# Redesigning a minibinder for a DUF3630 family protein

The target is a DUF3630 family protein from Gammaproteobacteria.

Target sequence: MNRIRNLTGNIHTAANGQKTYDVFYASSGLIPVIGRLLQQQFGFSPQSTPAIGLDEIVIEIEKDGIKLSLGWDIWSGAYVLSFCEEGSQWVAHIAQFLDDEFSKSIYQQYVST

Starting binder: SDEEEAKDLFRNLLIAARSGEPLDREELERFAELRGKTPEEVLEEMREALERRREPYIIRVAQ

In silico complex, binder last:
């Protein structure tokens, strides 16, 4: 497939009915960037040391008791995962913000091959 | 290339499972063919990958 790869994300409804935002072509380097953007723009703070495995990165982030998972894996790219209905509403806002933000050329370095 | 096709197929299978949607049998069989595996071996590989992600999922194959 010869489609142009970019950082456009997609919202998915997970099997439990909650929303997840995925950026399929993101490299793992985008995760700290997303963490900073969500902290600066929305006030989500990291609540754990990143869990780093062979093919994955996971950071829990939280705002006002609402927990999200910010992560990356080699198959799925970057994702923001919610665990409840209020978190899913935040994922929708986050998705719109990040789609707009990632259209900027400064983020092209984070597109995976 | 076969490597790019395989990556896209596996990603689609994982997305379906994460969404609670049935897996596309043609995609499952095509990925299995490209990787030299049985469909059953692919389903187990998916389960292992999805368990590491710690995200809810349902694995079932479309009729």
């Amino acid at each position: 497939m010869n489609r142009i790869r970019n950082l456009t994300g997609n919202i998915h409804t997970a099997a439990n009915g909650q929303k997840t935002y995925d950026v399929f072509y993101a490299s793992s380097g985008l995760i700290p960037v997303i963490g900073r953007l969500l902290q600066q723009q929305f006030g989500f703070s990291p609540q754990s040391t990143p869990a780093i495995g062979l093919d994955e990165i996971v950071i829990e982030i939280e705002k006002d008791g609402i927990k999200l998972s910010l992560g990356w894996d080699i198959w799925s790219g970057a994702y923001v995962l919610s665990f409840c209905e209020e978190g899913s509403q935040w994922v929708a806002h986050i998705a719109q913000f990040l789609d707009d933000e990632f259209s900027k050329s400064i983020y092209q370095q984070y597109v995976s091959t | 290339s076969d490597e790019e096709e395989a990556k896209d197929l596996f990603r689609n299978l994982l997305i379906a499972a994460r969404s609670g949607e049935p897996l596309d049998r043609e995609e499952l069989e095509r990925f299995a063919e490209l990787r030299g595996k049985t469909p059953e071996e692919v389903l187990e590989e998916m389960r292992e990958a999805l368990e590491r992600r710690r995200e809810p999922y349902i694995i079932r194959v479309a009729q």

All structures and binding outcomes here are model predictions, and experiments might show something different.

## Ser19→Phe

Modelled with the target, the Ser19→Phe design seemed a much stronger binder, and it became the incumbent. On the binder's first helix, serine had only grazed the target's His12 through Ala15. Phenylalanine settled against the target's His12, Thr20, Asp22 and Phe24, and the pose shifted. The ring probably covered a surface that serine was too small to reach.

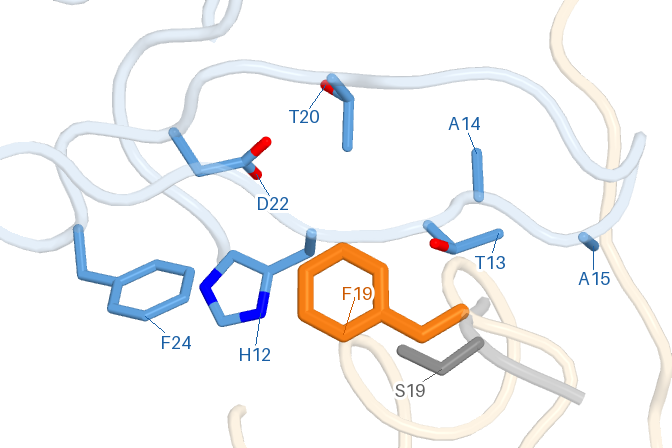
Ser19→Phe near the target's His12, Thr20, Asp22 and Phe24, with the old side chain gray, the new one orange and target residues blue. Throughout, dashed lines are the polar contacts of just the one model drawn; the text follows the consensus of the predictions, so the two can differ.

## Phe19→Ser + Arg35→Gln + Ile58→Leu

Given these replacements, the model expected greatly diminished binding. It could not place the binder reliably. Binder Arg35 had made no lasting contact and Ile58 had rested on the target's Ala15, but losing the Phe19 ring was the likeliest cause.

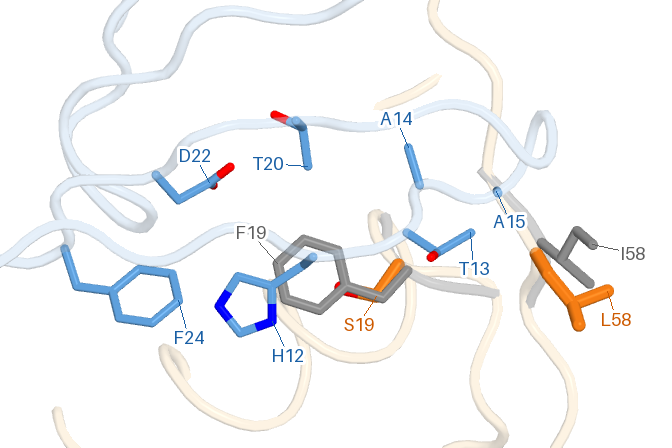
Phe19→Ser and Ile58→Leu overlaid on the incumbent's pose, with target residues including His12, Ala15 and Phe24.

## Glu4→Gln + Phe10→Leu + Ile58→Glu

Swapping these in gave a far weaker predicted binder, with no dependable pose. Binder Phe10 had leaned on the target's Trp75, and Ile58 on its Ala15, while Glu4 had no steady partner. Shrinking one hydrophobic contact or charging the other could each have hurt.

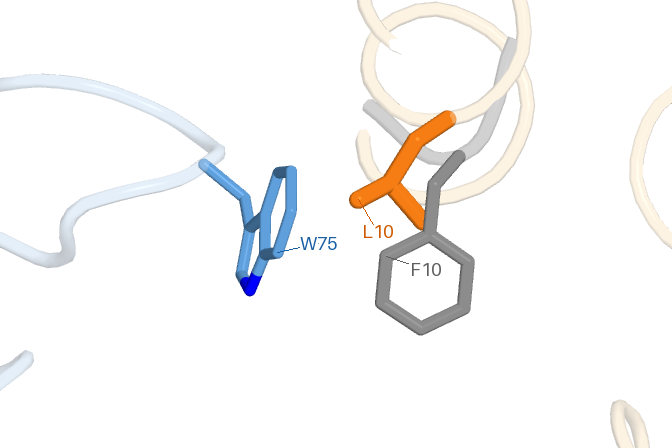
Phe10→Leu beside the target's Trp75, superimposed on the incumbent's pose.

## Arg35→Gln + Ala49→Met + Ile58→Leu

Predicted binding went up, and this design became the incumbent. On the binder's third helix, Met49 reached the target's Trp75, which alanine had not. Binder Gln35 stayed out of contact, and Leu58 only brushed the target's Ala15. Extra hydrophobic cover for the tryptophan was a plausible explanation, though no replacement was tested alone.

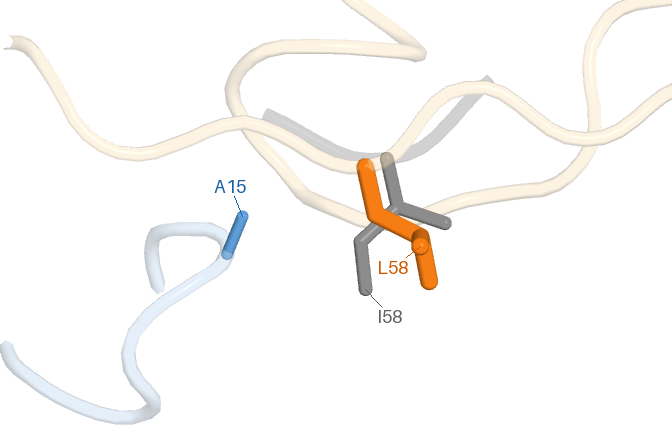
Ile58→Leu beside the target's Ala15.

## Phe19→Ser + Arg47→Glu + Leu58→Ala

This combination appeared strongly unfavorable to modelled binding. Binder Ser19 merely skimmed the target's His12 and Ala15, Ala58 lost touch, and position 47 remained unengaged. The pose shifted, taking binder Arg11 and Leu14 off the target's Trp75. Removing Phe19 was again the leading suspect.

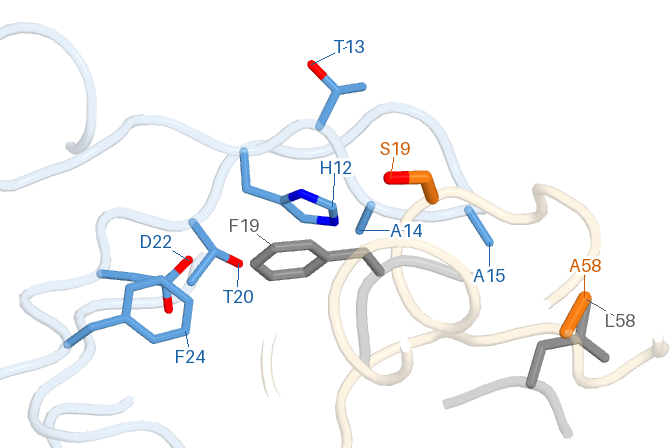
Phe19→Ser and Leu58→Ala, with target residues including His12, Ala15 and Phe24.

## Arg53→Lys

Arg53→Lys brought essentially no change in predicted binding, so the incumbent stayed. On the binder's third helix, arginine had formed salt bridges with the target's Glu56 and Asp73. Lysine kept the Asp73 bridge, touched the target's Glu56 and Val58, and hydrogen-bonded to its Tyr79, apparently an even trade.

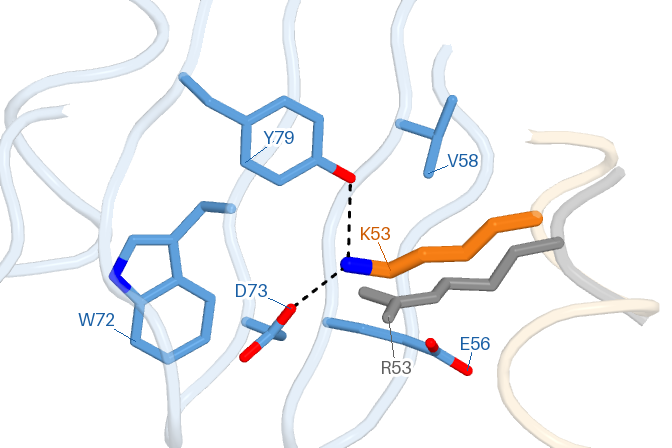
Arg53→Lys among the target's Glu56, Val58, Asp73 and Tyr79.

## Glu55→Arg

In the modelled complex, Glu55→Arg looked like a much weaker binder. This loop glutamate had hydrogen-bonded to the target's Ser69 and Tyr79. Arginine gave up those bonds and paired with the target's Asp73, which binder Arg53 then lost. The new salt bridge seemed only to displace an existing one.

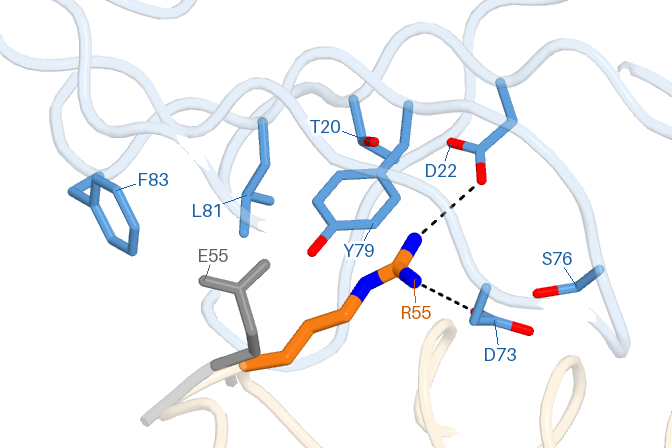
Glu55→Arg near the target's Asp73 and Tyr79.

## Asp2→Glu + Arg18→Leu + Met49→Tyr + Pro56→Glu

With this set, the model expected sharply reduced binding. No reliable pose emerged. Binder Arg18 had made a salt bridge to the target's Asp22 and a hydrogen bond to its Ser76, neither possible for a leucine side chain. Binder Met49 and Pro56 had also touched the target, unlike Asp2, so the cause remained unresolved.

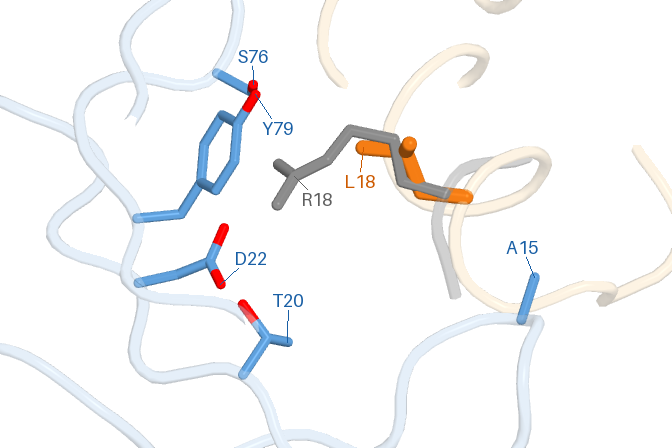
Arg18→Leu laid over the incumbent's pose, near the target's Asp22, Ser76 and Tyr79.

## Ile15→Leu + Met49→Ile + Arg53→Met + Glu55→Asn

These swaps produced a stronger predicted binder, which took over as the incumbent. Binder Met53 exchanged arginine's salt bridges for close contact with the target's Glu56, Ile57 and Val58. Binder Asn55 kept the hydrogen bond to the target's Tyr79, Leu15 stayed against its Phe24 and Ser76, and Ile49 only grazed its Glu56 and Trp75. Nonpolar contact may have suited position 53, but the gain belonged to the whole set.

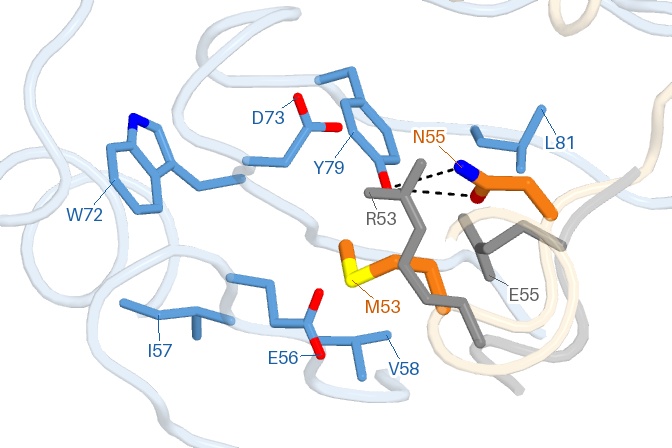
Arg53→Met and Glu55→Asn near the target's Glu56, Ile57, Val58 and Tyr79.

## Arg11→Leu + Leu14→Pro + Arg18→Leu + Ile49→Tyr

Predicted binding fell steeply. The binder's placement became uncertain. Its Arg11 and Leu14 had both lain against the target's Trp75, with Arg11 also hydrogen-bonding to that residue's backbone. Proline may have disrupted the first helix, and Leu18 could not replace arginine's salt bridge.

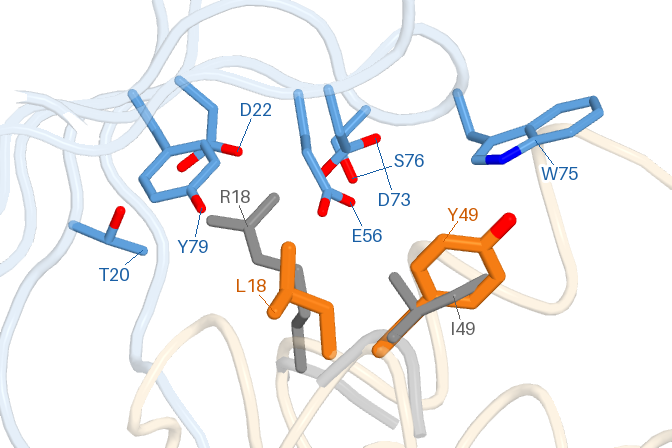
Arg18→Leu and Ile49→Tyr mapped onto the incumbent's pose, with target residues including Asp22, Glu56 and Trp75.

## Leu14→Lys + Arg18→Lys + Arg52→Lys

These lysines seemed highly unfavorable to computed binding. Binder Lys14 still met the target's Trp75, and Lys18 kept arginine's polar bonds but lost the target's Tyr79. Binder Lys52 dropped the salt bridge to the target's Glu56, while Leu15 and Phe19 left its Phe24. Preserving the arginines' charges was evidently not enough in this combination.

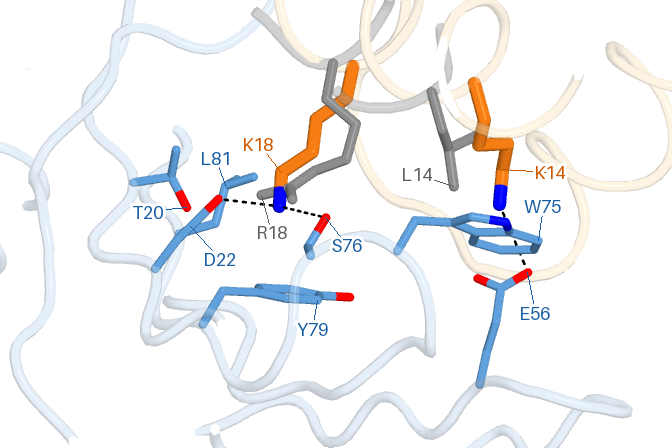
Arg18→Lys and Leu14→Lys near the target's Asp22, Trp75 and Tyr79.

## Tyr57→Leu

Tyr57→Leu was a far worse binder in the prediction. Leucine pressed more closely on the target's Ala15 than tyrosine had, but binder Asn55 lost the target's Tyr79 and Pro56 lost its Leu81. Tyrosine may have helped hold the binder's loop in shape.

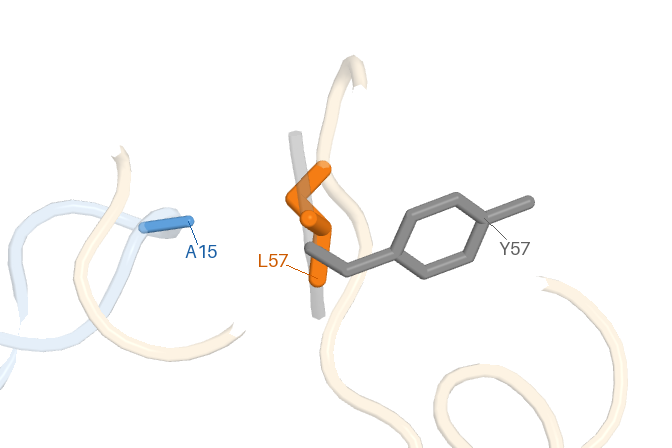
Tyr57→Leu beside the target's Ala15.

## Pro56→Gln

Modelled against the target, Pro56→Gln appeared to bind much more weakly. No trustworthy pose was found. The binder's proline had nestled against the target's Asn16 and Leu81. Flexible, polar glutamine probably sacrificed both that fit and the loop's stiffness.

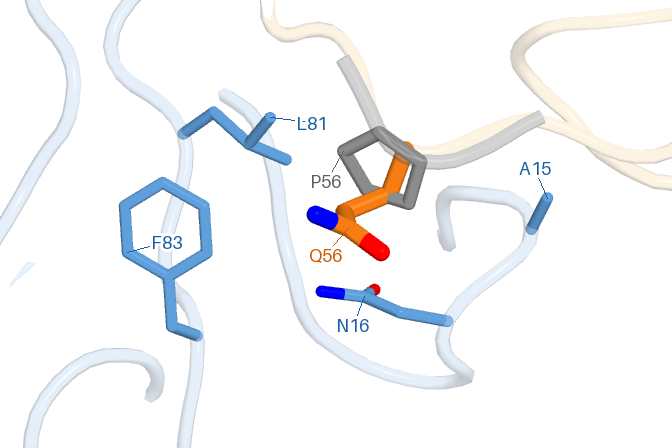
Pro56→Gln near the target's Ala15, Asn16, Leu81 and Phe83.

## Phe10→Tyr + Arg54→Met + Asn55→Gln

For this trio, the model expected greatly weakened binding. It settled on no clear pose. Binder Phe10 had contacted the target's Trp75, Asn55 had bonded to its Tyr79, and Arg54 had brushed its Phe83. An added hydroxyl or a longer amide might have spoiled a close fit, but the effects could not be separated.

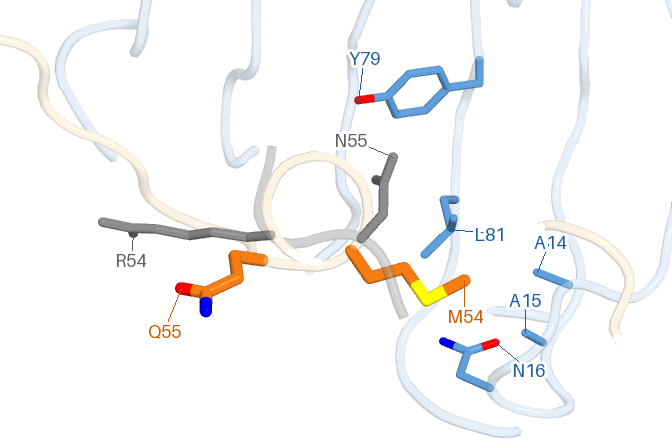
Arg54→Met and Asn55→Gln, with target residues including Asn16, Tyr79 and Leu81.

## Arg18→Phe

Swapping in Arg18→Phe left a far weaker predicted binder, without a credible pose. Phenylalanine could supply neither the salt bridge to the target's Asp22 nor the hydrogen bond to its Ser76. Together with the leucine and lysine designs, this suggested that the site favored arginine's combination of charge and shape.

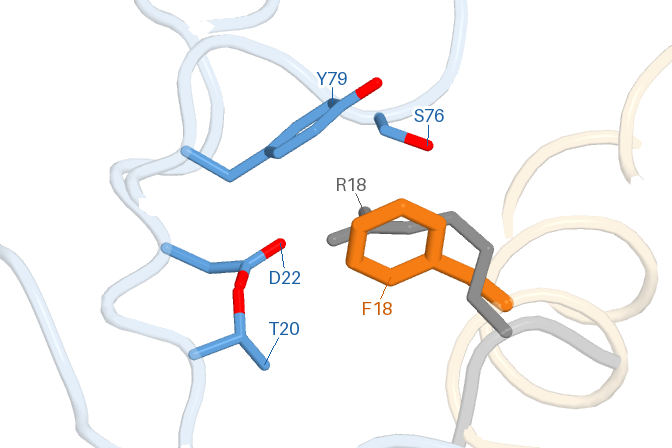
Arg18→Phe overlaid on the incumbent's pose, near the target's Thr20, Asp22, Ser76 and Tyr79.

## Ala17→Trp

With Ala17→Trp, predicted binding dropped heavily. The pose became unreliable. Binder Ala17 had only skimmed the target's Ala15, so lost contact explained little. Tryptophan may instead have crowded the binder's own structure.

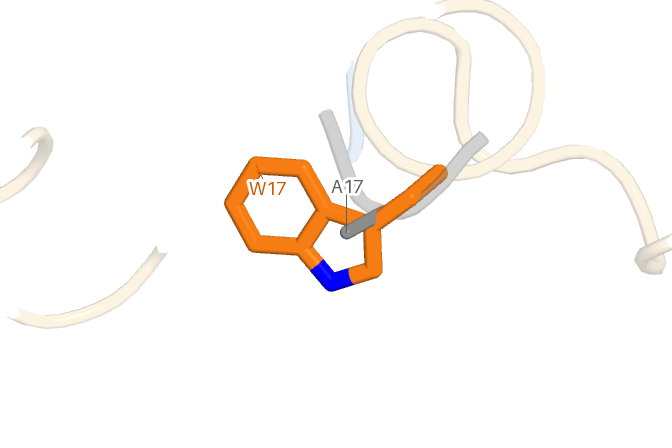
Ala17→Trp, with no target residue close enough to be drawn.

## Pro56→Glu

Pro56→Glu seemed very unfavorable to modelled binding. Like glutamine, glutamate left the binder without a well-defined pose. Neutral and charged replacements both fared badly, pointing to the loss of proline's ring against the target's Asn16 and Leu81.

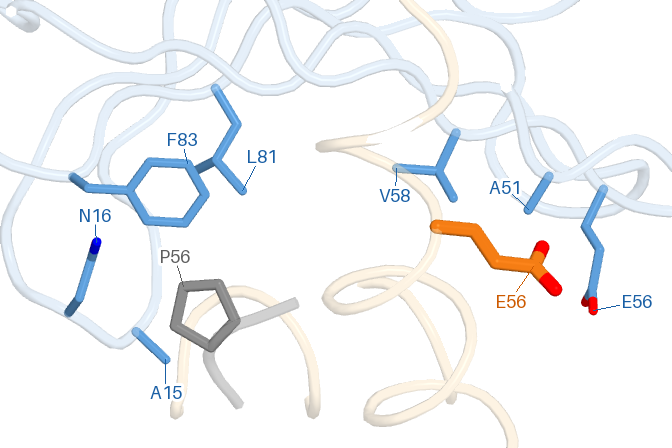
Pro56→Glu superimposed on the incumbent's pose, with target residues including Asn16 and Leu81.

## Tyr57→Trp

Tyr57→Trp gave a much worse predicted binder. Both side chains only grazed the target's Ala15, so the contacts did not explain the drop. Another aromatic ring was apparently no substitute for the binder's tyrosine.

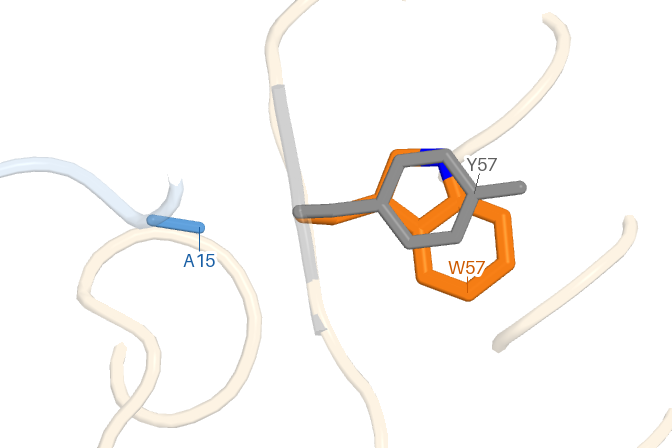
Tyr57→Trp beside the target's Ala15.

## Phe10→Ser + Ala17→Arg + Arg52→Lys + Leu58→Ile

This design looked far weaker in the model, which found no convincing pose. The replacements removed binder Phe10's ring from the target's Trp75, enlarged Ala17 and altered Arg52, the partner of the target's Glu56. Binder Leu58 had made only light contact. No single cause could be picked out.

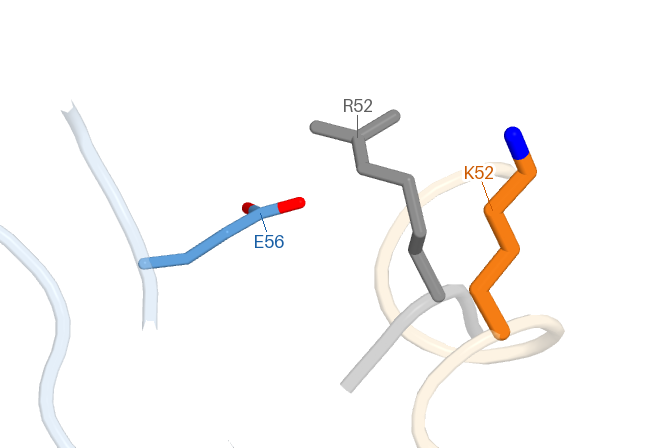
Arg52→Lys laid over the incumbent's pose, beside the target's Glu56.

## What the predictions favor

The best design came from Ile15→Leu + Met49→Ile + Arg53→Met + Glu55→Asn, and also carried the earlier Ser19→Phe, Arg35→Gln and Ile58→Leu. It was predicted to bind far better than the starting binder, with a confidently modelled interface.

Final binder: SDEEEAKDLFRNLLLAARFGEPLDREELERFAELQGKTPEEVLEEMREILERMRNPYLIRVAQ

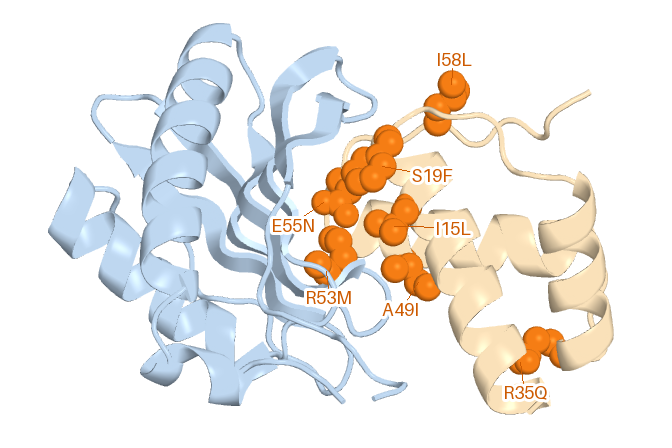
The final complex, with the target pale blue, the binder pale orange and side chains that differ from the start shown as orange spheres.

On the binder's first helix, the predictions favored an aromatic Phe19 over the target's His12, Thr20, Asp22 and Phe24, beside an Arg18 bonded to its Asp22 and Ser76. Single replacements supported both choices. Binder Phe10, Arg11 and Leu14 gathered around the target's Trp75, and Leu15 met its Phe24, though these were only changed in combinations.

On the third helix, binder Arg52 paired with the target's Glu56, while position 53 accepted either a positive side chain or methionine. In the binder's loop, the predictions favored a hydrogen-bonding Asn55 at the target's Tyr79, a rigid Pro56 against its Asn16 and Leu81, and keeping Tyr57 despite its slight contact.

The binder changes to avoid, by these predictions, were shrinking Phe19, replacing Arg18, adding bulk at Ala17, putting arginine at position 55, and exchanging Pro56 or Tyr57.